Biochemist: The target is a bacterial NIPSNAP domain-containing protein, with this sequence: MFYFVSFNPRERAKRDQIVEAYRRYARHFEKKIPQFKLVGFYSRSVLLGSRPHYLAIWEFSDYSNLDEWNKVFAKDKEGQKLAKALGDLATDWEAKVMSNLI

The starting antibody Fv, numbered sequentially along each chain, is: VH: EVQLVESGGGLIQPGGSLRLSCAASGLTLGNFGMSWVRQAPGKGLEWVSVLWLTGTTEYAGSVKGRFTISRDNSKNTLYLQMNSLRAEDTAVYYCARDNMGFRMDVWGQGTTVTVSS VL: DIQMTQSPSSLSASVGDRVTITCRASQSDDNLVNWYQQKPGKAPKLLIYADELLESGVPSRFSGSGSGTDFTLTISSLQPEDFATYYCQQFDDYSGWTFGPGTKVDIK

Computed backbone of the complex, before any changes:
Amino acid sequence: MFYFVSFNPRERAKRDQIVEAYRRYARHFEKKIPQFKLVGFYSRSVLLGSRPHYLAIWEFSDYSNLDEWNKVFAKDKEGQKLAKALGDLATDWEAKVMSNLI
Amino acid sequence: EVQLVESGGGLIQPGGSLRLSCAASGLTLGNFGMSWVRQAPGKGLEWVSVLWLTGTTEYAGSVKGRFTISRDNSKNTLYLQMNSLRAEDTAVYYCARDNMGFRMDVWGQGTTVTVSS
Amino acid sequence: DIQMTQSPSSLSASVGDRVTITCRASQSDDNLVNWYQQKPGKAPKLLIYADELLESGVPSRFSGSGSGTDFTLTISSLQPEDFATYYCQQFDDYSGWTFGPGTKVDIK
């Protein structure tokens, strides 16, 4: 199963800032919750598409991993600091859970 | 632009039932945990129930077995079914986005439930 | 079950004063505390989360601190619009959310 997270940059947020903030965030959560693995972090191609500007894809086994992630995160001050740093750079957050069909 | 609007409150006798609704706009309810919080007249805030992203539910001890939280993602609406109502359930009921299980960052304006003979 | 207490239950202060509100959890370990402001007739508004993180759009005169079982909300220079009741809150994996009883701040 996959957790898709998308967002747009805030005004004046630079790509390098967003990439570094997301790298720190993802590295922290891969250690904290090893059931979640980052598949990739992508930006919109200037040739194709409009929104969203950034996309992260996480892989996990089942819905119980997502509930566990939420409960761990709720008590994780360092994780919340990293999420805030990212949220200061980003807006229009959307998330969805997707399954493979092929 | 993100907004939560509660409805379905009213006056009801003890033992009665009510269903509260919380309509969301500017956010997709299925992406977040959602909570109900109530406030009795002149009293503090009391958490009532949460519906997690996965459909897992939790309830305060005072309402467990009587209240049921649910959502309809196609209508982007959260519900609280309240059965066997008691006078102590009299309160303003707020719905709130329980952002990833660690803070309630968006609140509705509340709907009033009065349980009285 | 985690229980929250708040001190004082109410206070009066002048514009410009430093105000400190405390919140105590009945158990230590892993408690992150959020702070909410509620004005009369209005829904609560999130101010501080994870003990010390300022919610977007909240004035910098608000700050949070604490660890273990003891947490504080500080208003560095009280303004007229800060007349409200303030609630602390924590999350417990097994019992859900718990709010403190509230602290009412009156402006003289």

Structural biologist: All the structures and outcomes here are computed predictions, and none has been checked by experiment.

Biochemist: What happens with heavy N31M and light E52L?

Structural biologist: The variant ranks far worse, with no reliable binding pose. In the parent sequence, heavy N31 hydrogen-bonds to the backbone of target A95, and light E52 forms a salt bridge with target K81. Both become hydrophobic. Losing the charge pair may matter, but the two effects can't be separated.

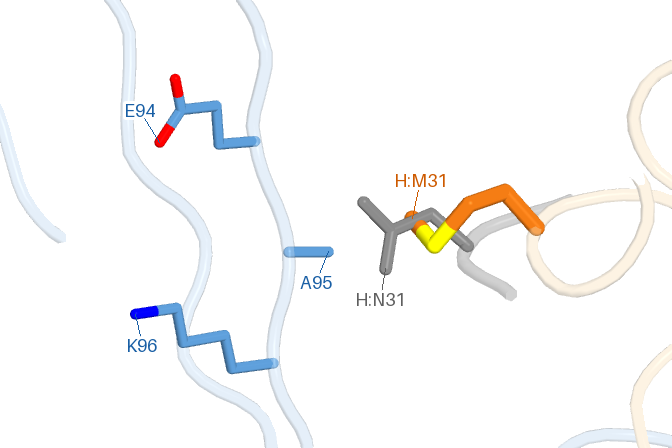
Heavy N31M is shown with target E94, A95 and K96, with the old side chain gray, the new one orange and target residues blue. Only one of the repeated predictions is pictured each time, with dashes for its possible hydrogen bonds; the description keeps to bonds found in a majority of the models.

Biochemist: And heavy G101Y with light Y49E?

Structural biologist: That ranks far worse, and the complex is left uncertain. Heavy G101 in CDR-H3 has no steady contact, but there may be no room for a ring there. Light Y49, in the framework, rests against target K84, and glutamate gives up that aromatic surface.

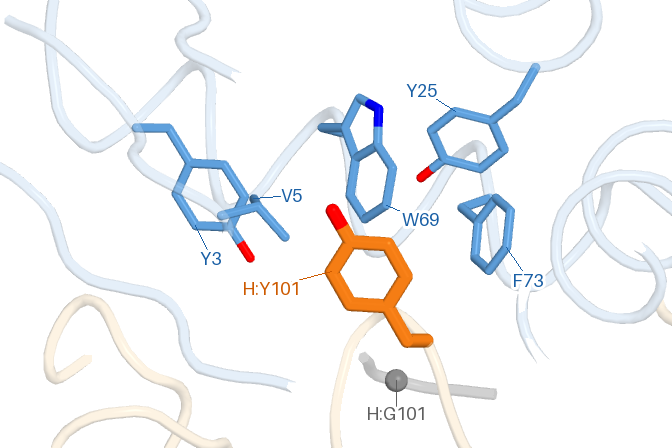
Heavy G101Y is laid onto the parent's pose, with target Y3, V5, Y25, W69 and F73.

Biochemist: How about heavy L53A with light L53H?

Structural biologist: A much weaker binder is expected, with no dependable pose. Heavy L53 in CDR-H2 meets target L66, which alanine may not reach. Light L53 in CDR-L2 lies against target Q80, K81 and K84, whose hydrocarbon stems probably suit leucine better than polar histidine.

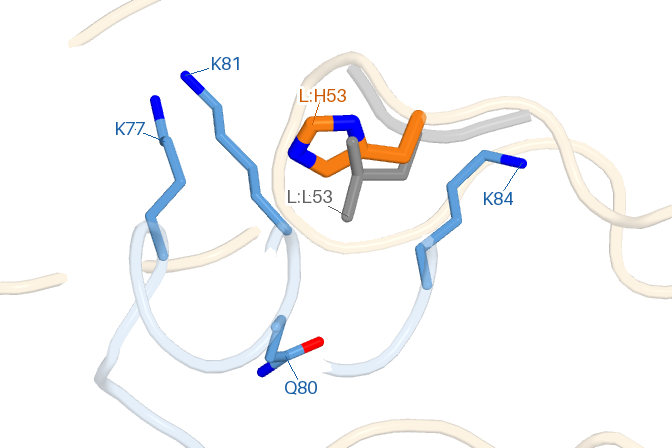
Light L53H is laid onto the parent's pose, with target K77, Q80, K81 and K84.

Biochemist: What does light D51E/E52Q do?

Structural biologist: It ranks far worse and can't be placed reliably. In the parent sequence, these CDR-L2 acids pair with target K77 and K81 respectively. One swap lengthens an acid and the other removes a charge, so both salt bridges may suffer.

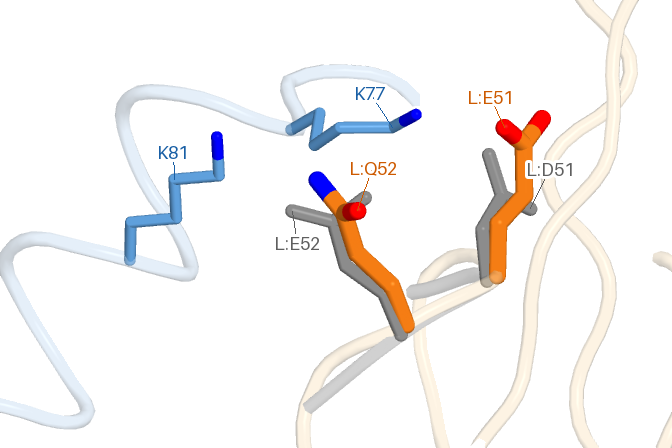
Light D51E/E52Q is laid onto the parent's pose, with target K77 and K81.

Biochemist: And light L32D/A50I?

Structural biologist: The ranking is far worse, with no trustworthy pose. Light L32 in CDR-L1 touches target K75 and K77. An acid might seem a natural partner for lysines, but it sacrifices hydrophobic contact with their stems. Isoleucine may also crowd target Q80, where light A50 sits.

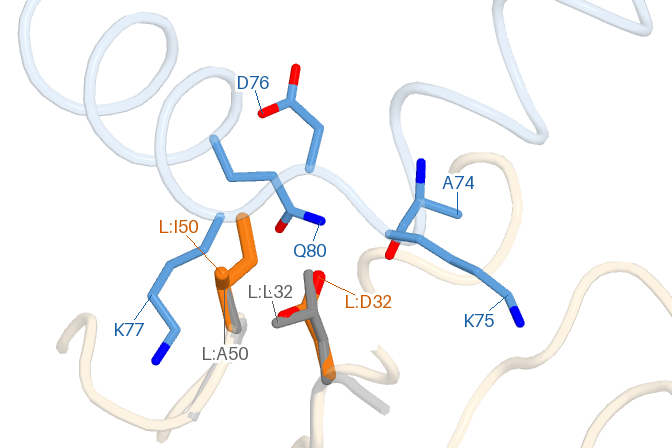
Light L32D/A50I is laid onto the parent's pose, with target A74, K75, D76, K77 and Q80.

Biochemist: What about heavy L53R with light Y49K?

Structural biologist: It is expected to be a far weaker binder, and its position is unresolved. Arginine replaces a hydrophobic partner of target L66, while lysine replaces the ring beside target K84. Plausibly, a hydrophobic patch and a basic patch are both poor places for positive charge.

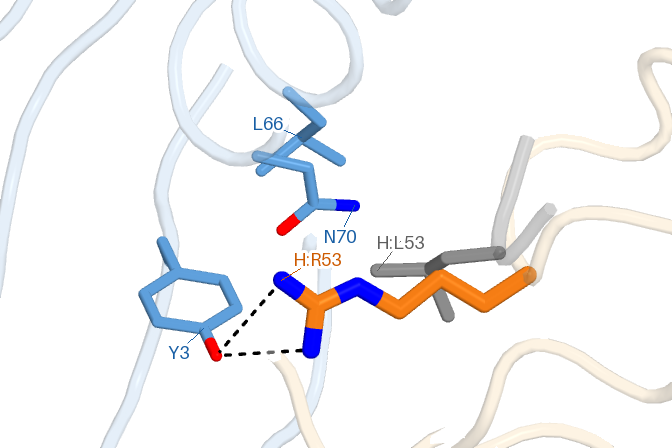
Heavy L53R is shown with target Y3, L66 and N70.

Biochemist: How does heavy G33P/L53I fare?

Structural biologist: It ranks better and becomes the parent sequence. Heavy P33 in CDR-H1 grazes target N70, where glycine had no steady contact. Heavy I53 keeps target L66, and the backbones of heavy I53 and T54 gain hydrogen bonds to target D67. Heavy T56 loses its bond to that aspartate, and heavy T54 leaves target L66. Heavy M100 also picks up target A83, and light N31 target K75. Proline and a branched side chain may steady the loops, though neither can be credited alone.

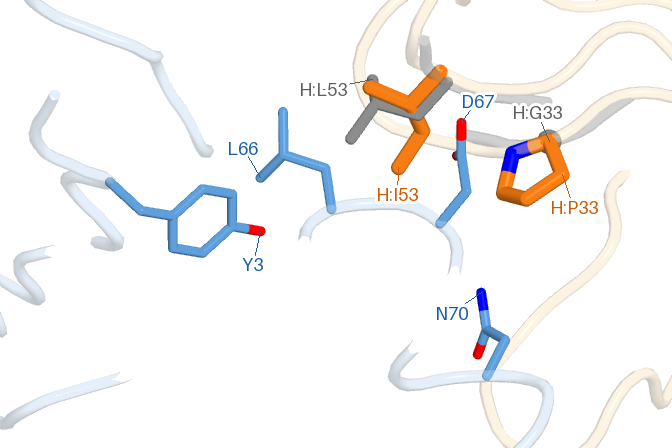
Heavy G33P/L53I is shown with target Y3, L66, D67 and N70.

Biochemist: What comes of heavy W52Y/F102Q?

Structural biologist: It ranks about the same, so the parent sequence stays. Tyrosine covers target D67 and K71 as tryptophan does. Heavy Q102 in CDR-H3 keeps target A74 but loses target N70 and K71, and the recent contacts with target A83 and K75 go too. The phenylalanine ring seems dispensable.

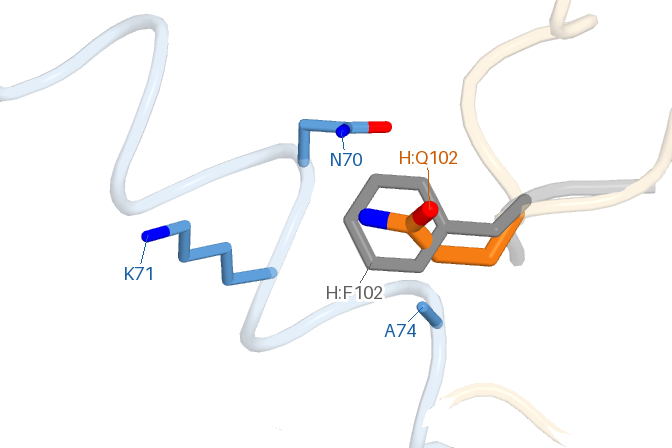
Heavy F102Q is shown with target N70, K71 and A74.

Biochemist: And heavy I53R with light L32Q?

Structural biologist: This ranks far worse, and no clear pose emerges. Arginine again displaces the hydrophobic partner of target L66. Light L32 lies along target A74 through K77, with a backbone-to-backbone hydrogen bond to target A74. Glutamine could keep that bond in principle, but offers less nonpolar surface.

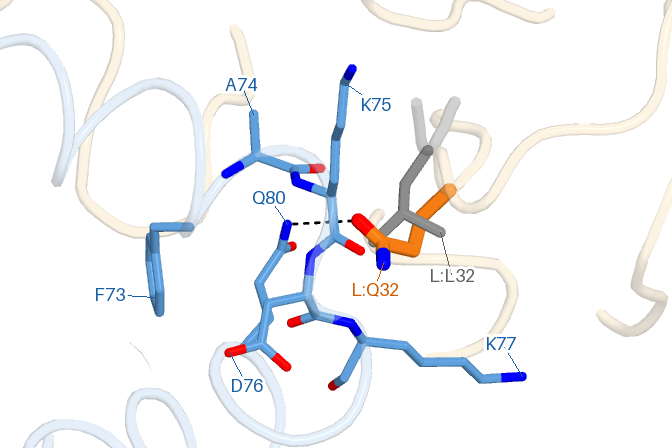
Light L32Q is shown with target F73, A74, K75, D76, K77 and Q80.

Biochemist: What about heavy G101T/F102Y?

Structural biologist: It is expected to be a much weaker binder. Heavy G101 only skims target N70, F73, A74 and Q80, whereas threonine presses against target F73. Heavy Y102 keeps the phenylalanine's contacts and adds a hydrogen bond to the backbone of target K71, while heavy M100 loses target A83. These contacts don't explain the drop; perhaps the loop needs glycine's small size or flexibility.

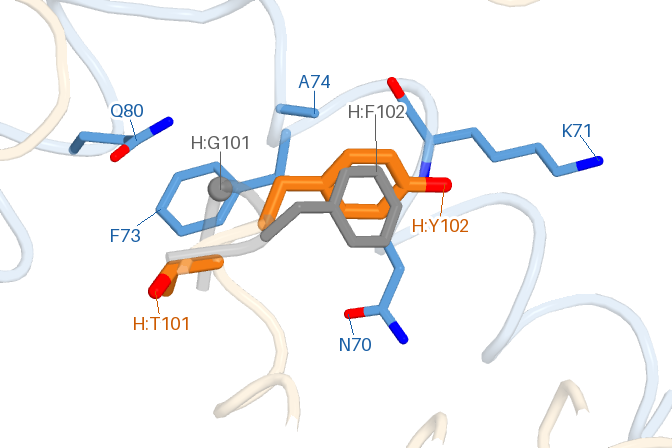
Heavy G101T/F102Y is shown with target N70, K71, F73, A74 and Q80.

Biochemist: How does heavy N31L/M100A do?

Structural biologist: It ranks better, and both swaps are carried forward. Heavy L31 trades a hydrogen bond for nonpolar contact with target A95. Heavy M100 reaches target Y25, F73, Q80 and A83, while alanine sits against target W69 and F73. The smaller residue may let CDR-H3 settle against those rings, but either swap could be responsible. Evidently heavy 31 can do without its hydrogen bond.

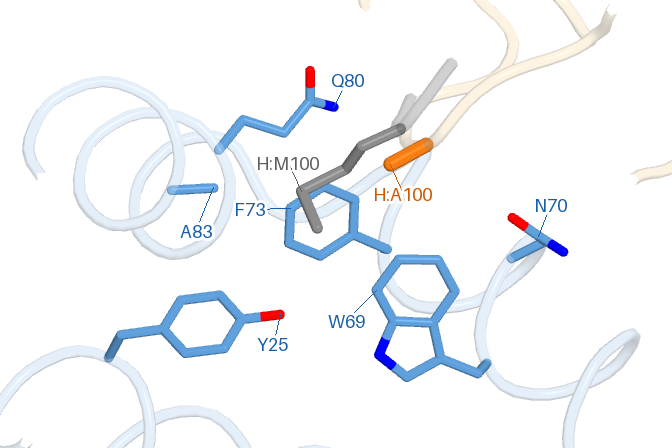
Heavy M100A is shown with target Y25, W69, N70, F73, Q80 and A83.

Biochemist: And light L53R/S56T?

Structural biologist: A far worse ranking follows, without a reliable pose. Light S56 only brushes target R10, and threonine is a modest change. The likelier cause is arginine replacing the leucine against target Q80, K81 and K84, where like charges would repel.

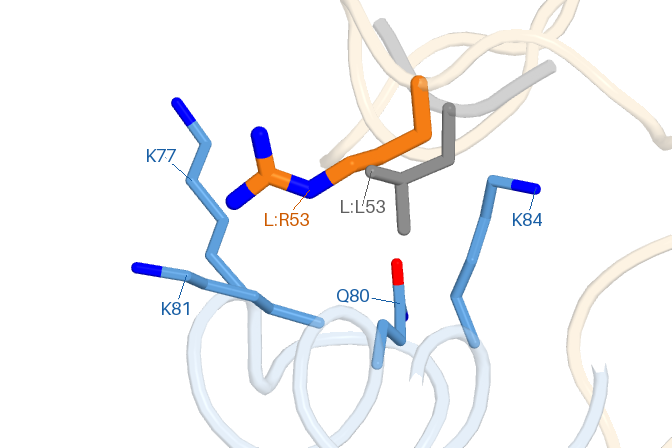
Light L53R is shown with target K77, Q80, K81 and K84.

Biochemist: What happens with light A50V/D51E?

Structural biologist: It ranks worse. Valine keeps target Q80 and adds target K77, and heavy L31 gains target V97. Glutamate retains the salt bridge to target K77 but loses aspartate's close fit against it. Enlarging these neighbors may disturb the spacing, even with the charge preserved.

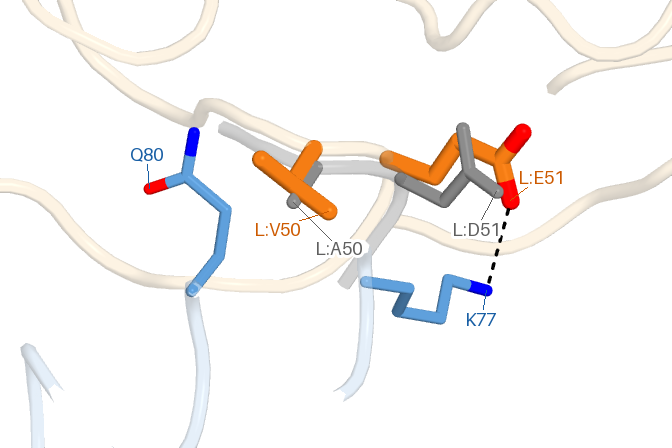
Light A50V/D51E is shown with target K77 and Q80.

Biochemist: How about heavy T54R with light A50Q?

Structural biologist: It is expected to be a far weaker binder, with an uncertain pose. Heavy T54 nestles against target Y63 and S64 and bonds to target D67 through both backbone and hydroxyl. Arginine could pair with an aspartate, but is probably too long here. Glutamine also enlarges light 50 beside target Q80.

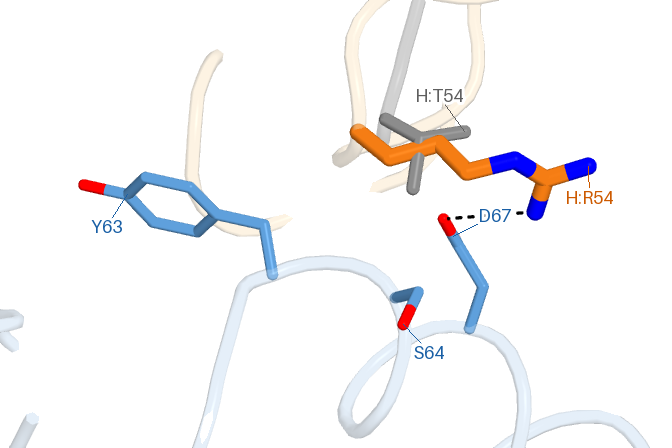
Heavy T54R is shown with target Y63, S64 and D67.

Biochemist: And heavy N99G with light N31L?

Structural biologist: The ranking is essentially unchanged, and neither swap is kept. Glycine drops a faint contact with target N70. Light L31 meets target K75 more fully than asparagine does, and heavy L31 reaches target V97. The swapped positions seem peripheral, unless their effects cancel.

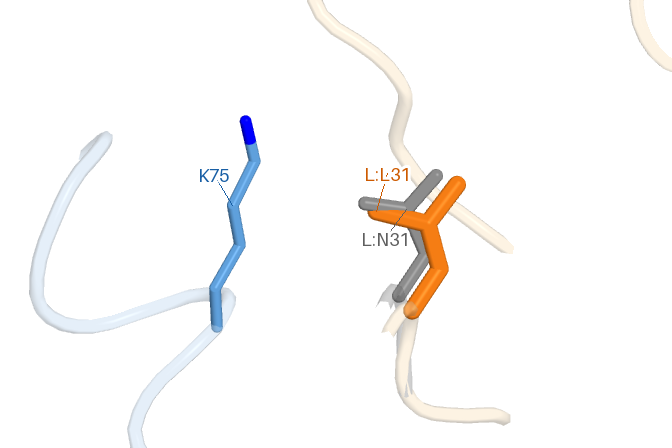
Light N31L is shown with target K75.

Biochemist: What does heavy T54S/F102L give?

Structural biologist: It is expected to be a stronger binder and becomes the parent sequence. Serine keeps threonine's contacts with target Y63 and S64 and both bonds to target D67, so the methyl group looks unnecessary. Heavy L102 retains target N70 and A74 but releases target K71, which light F91 now touches. Heavy I53 loses some contact with target D67. Slimmer side chains may let the loops seat better, though neither swap is isolated.

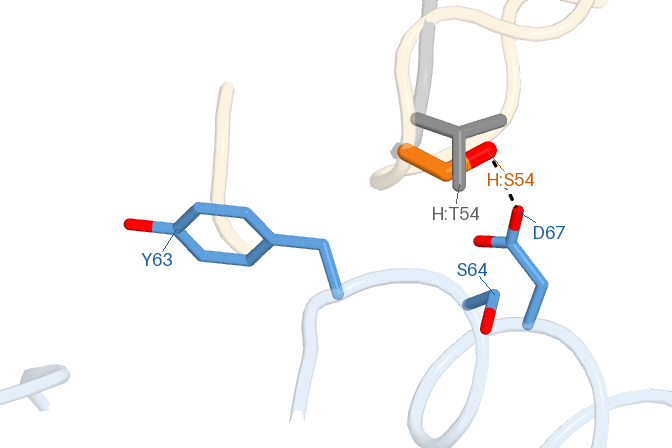
Heavy T54S is shown with target Y63, S64 and D67.

Biochemist: What about heavy T56S/A100P?

Structural biologist: It ranks level with the parent sequence, which stays. Serine gives up a marginal contact with target D67. Proline keeps target W69 but loses target F73, apparently at little cost.

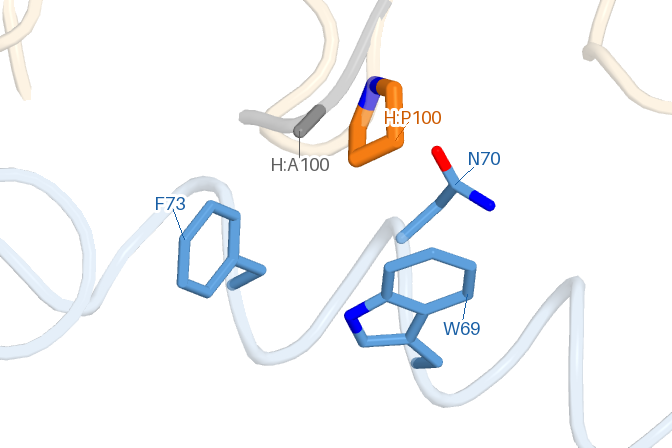
Heavy A100P is shown with target W69, N70 and F73.

Biochemist: And heavy F32Y/A100F?

Structural biologist: It ranks much the same and isn't kept. Neither ring at heavy 32 steadily touches the target. Heavy F100 holds target W69 and F73 and extends to target Q80 and A83. A large residue therefore fits, which cautions against crediting the earlier gain to alanine's size.

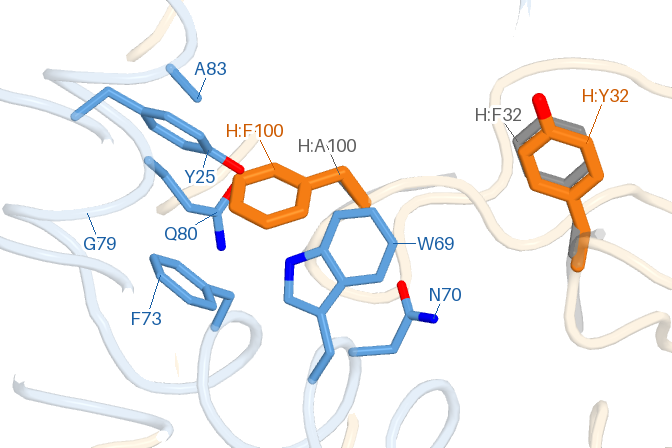
Heavy F32Y/A100F is shown with target Y25, W69, N70, F73, G79, Q80 and A83.

Biochemist: Which design comes out best overall?

Structural biologist: The one with heavy N31L/G33P/L53I/T54S/M100A/F102L and an unchanged light chain. It ranks far better than the start, and its interface is confidently predicted. Its sequence is: VH: EVQLVESGGGLIQPGGSLRLSCAASGLTLGLFPMSWVRQAPGKGLEWVSVLWISGTTEYAGSVKGRFTISRDNSKNTLYLQMNSLRAEDTAVYYCARDNAGLRMDVWGQGTTVTVSS VL: DIQMTQSPSSLSASVGDRVTITCRASQSDDNLVNWYQQKPGKAPKLLIYADELLESGVPSRFSGSGSGTDFTLTISSLQPEDFATYYCQQFDDYSGWTFGPGTKVDIK

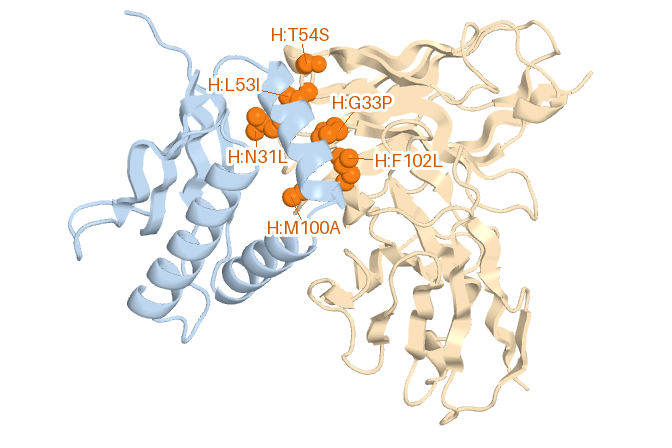
The final complex is shown with the target pale blue, the binder pale orange and side chains that differ from the start as orange spheres.

Biochemist: So what does this target want from a binder?

Structural biologist: The predictions favor compact, uncharged heavy-chain residues along the target helix from Y63 to A74. That means isoleucine at heavy 53 against target L66, a small hydroxyl at heavy 54 for target D67, an aromatic at heavy 52, proline at heavy 33, glycine at heavy 101 and leucine at heavy 102. Heavy 100 accepts nonpolar residues of varied size near target W69, and heavy L31 covers target A95 and K96.

On the light chain, they favor acids for the lysine tips: light D51 with target K77, light E52 with target K81 and light D93 with target K75. Leucines at light 32 and 53 cover lysine stems, light F91 meets target K71, and alanine suits light 50.

They disfavor arginine at heavy 53, heavy 54 or light 53, polar replacements for those light-chain leucines, charge at light 49, and added bulk at heavy 101 or light 50 and 51. Since the swaps all come in pairs, each single-position preference remains an inference.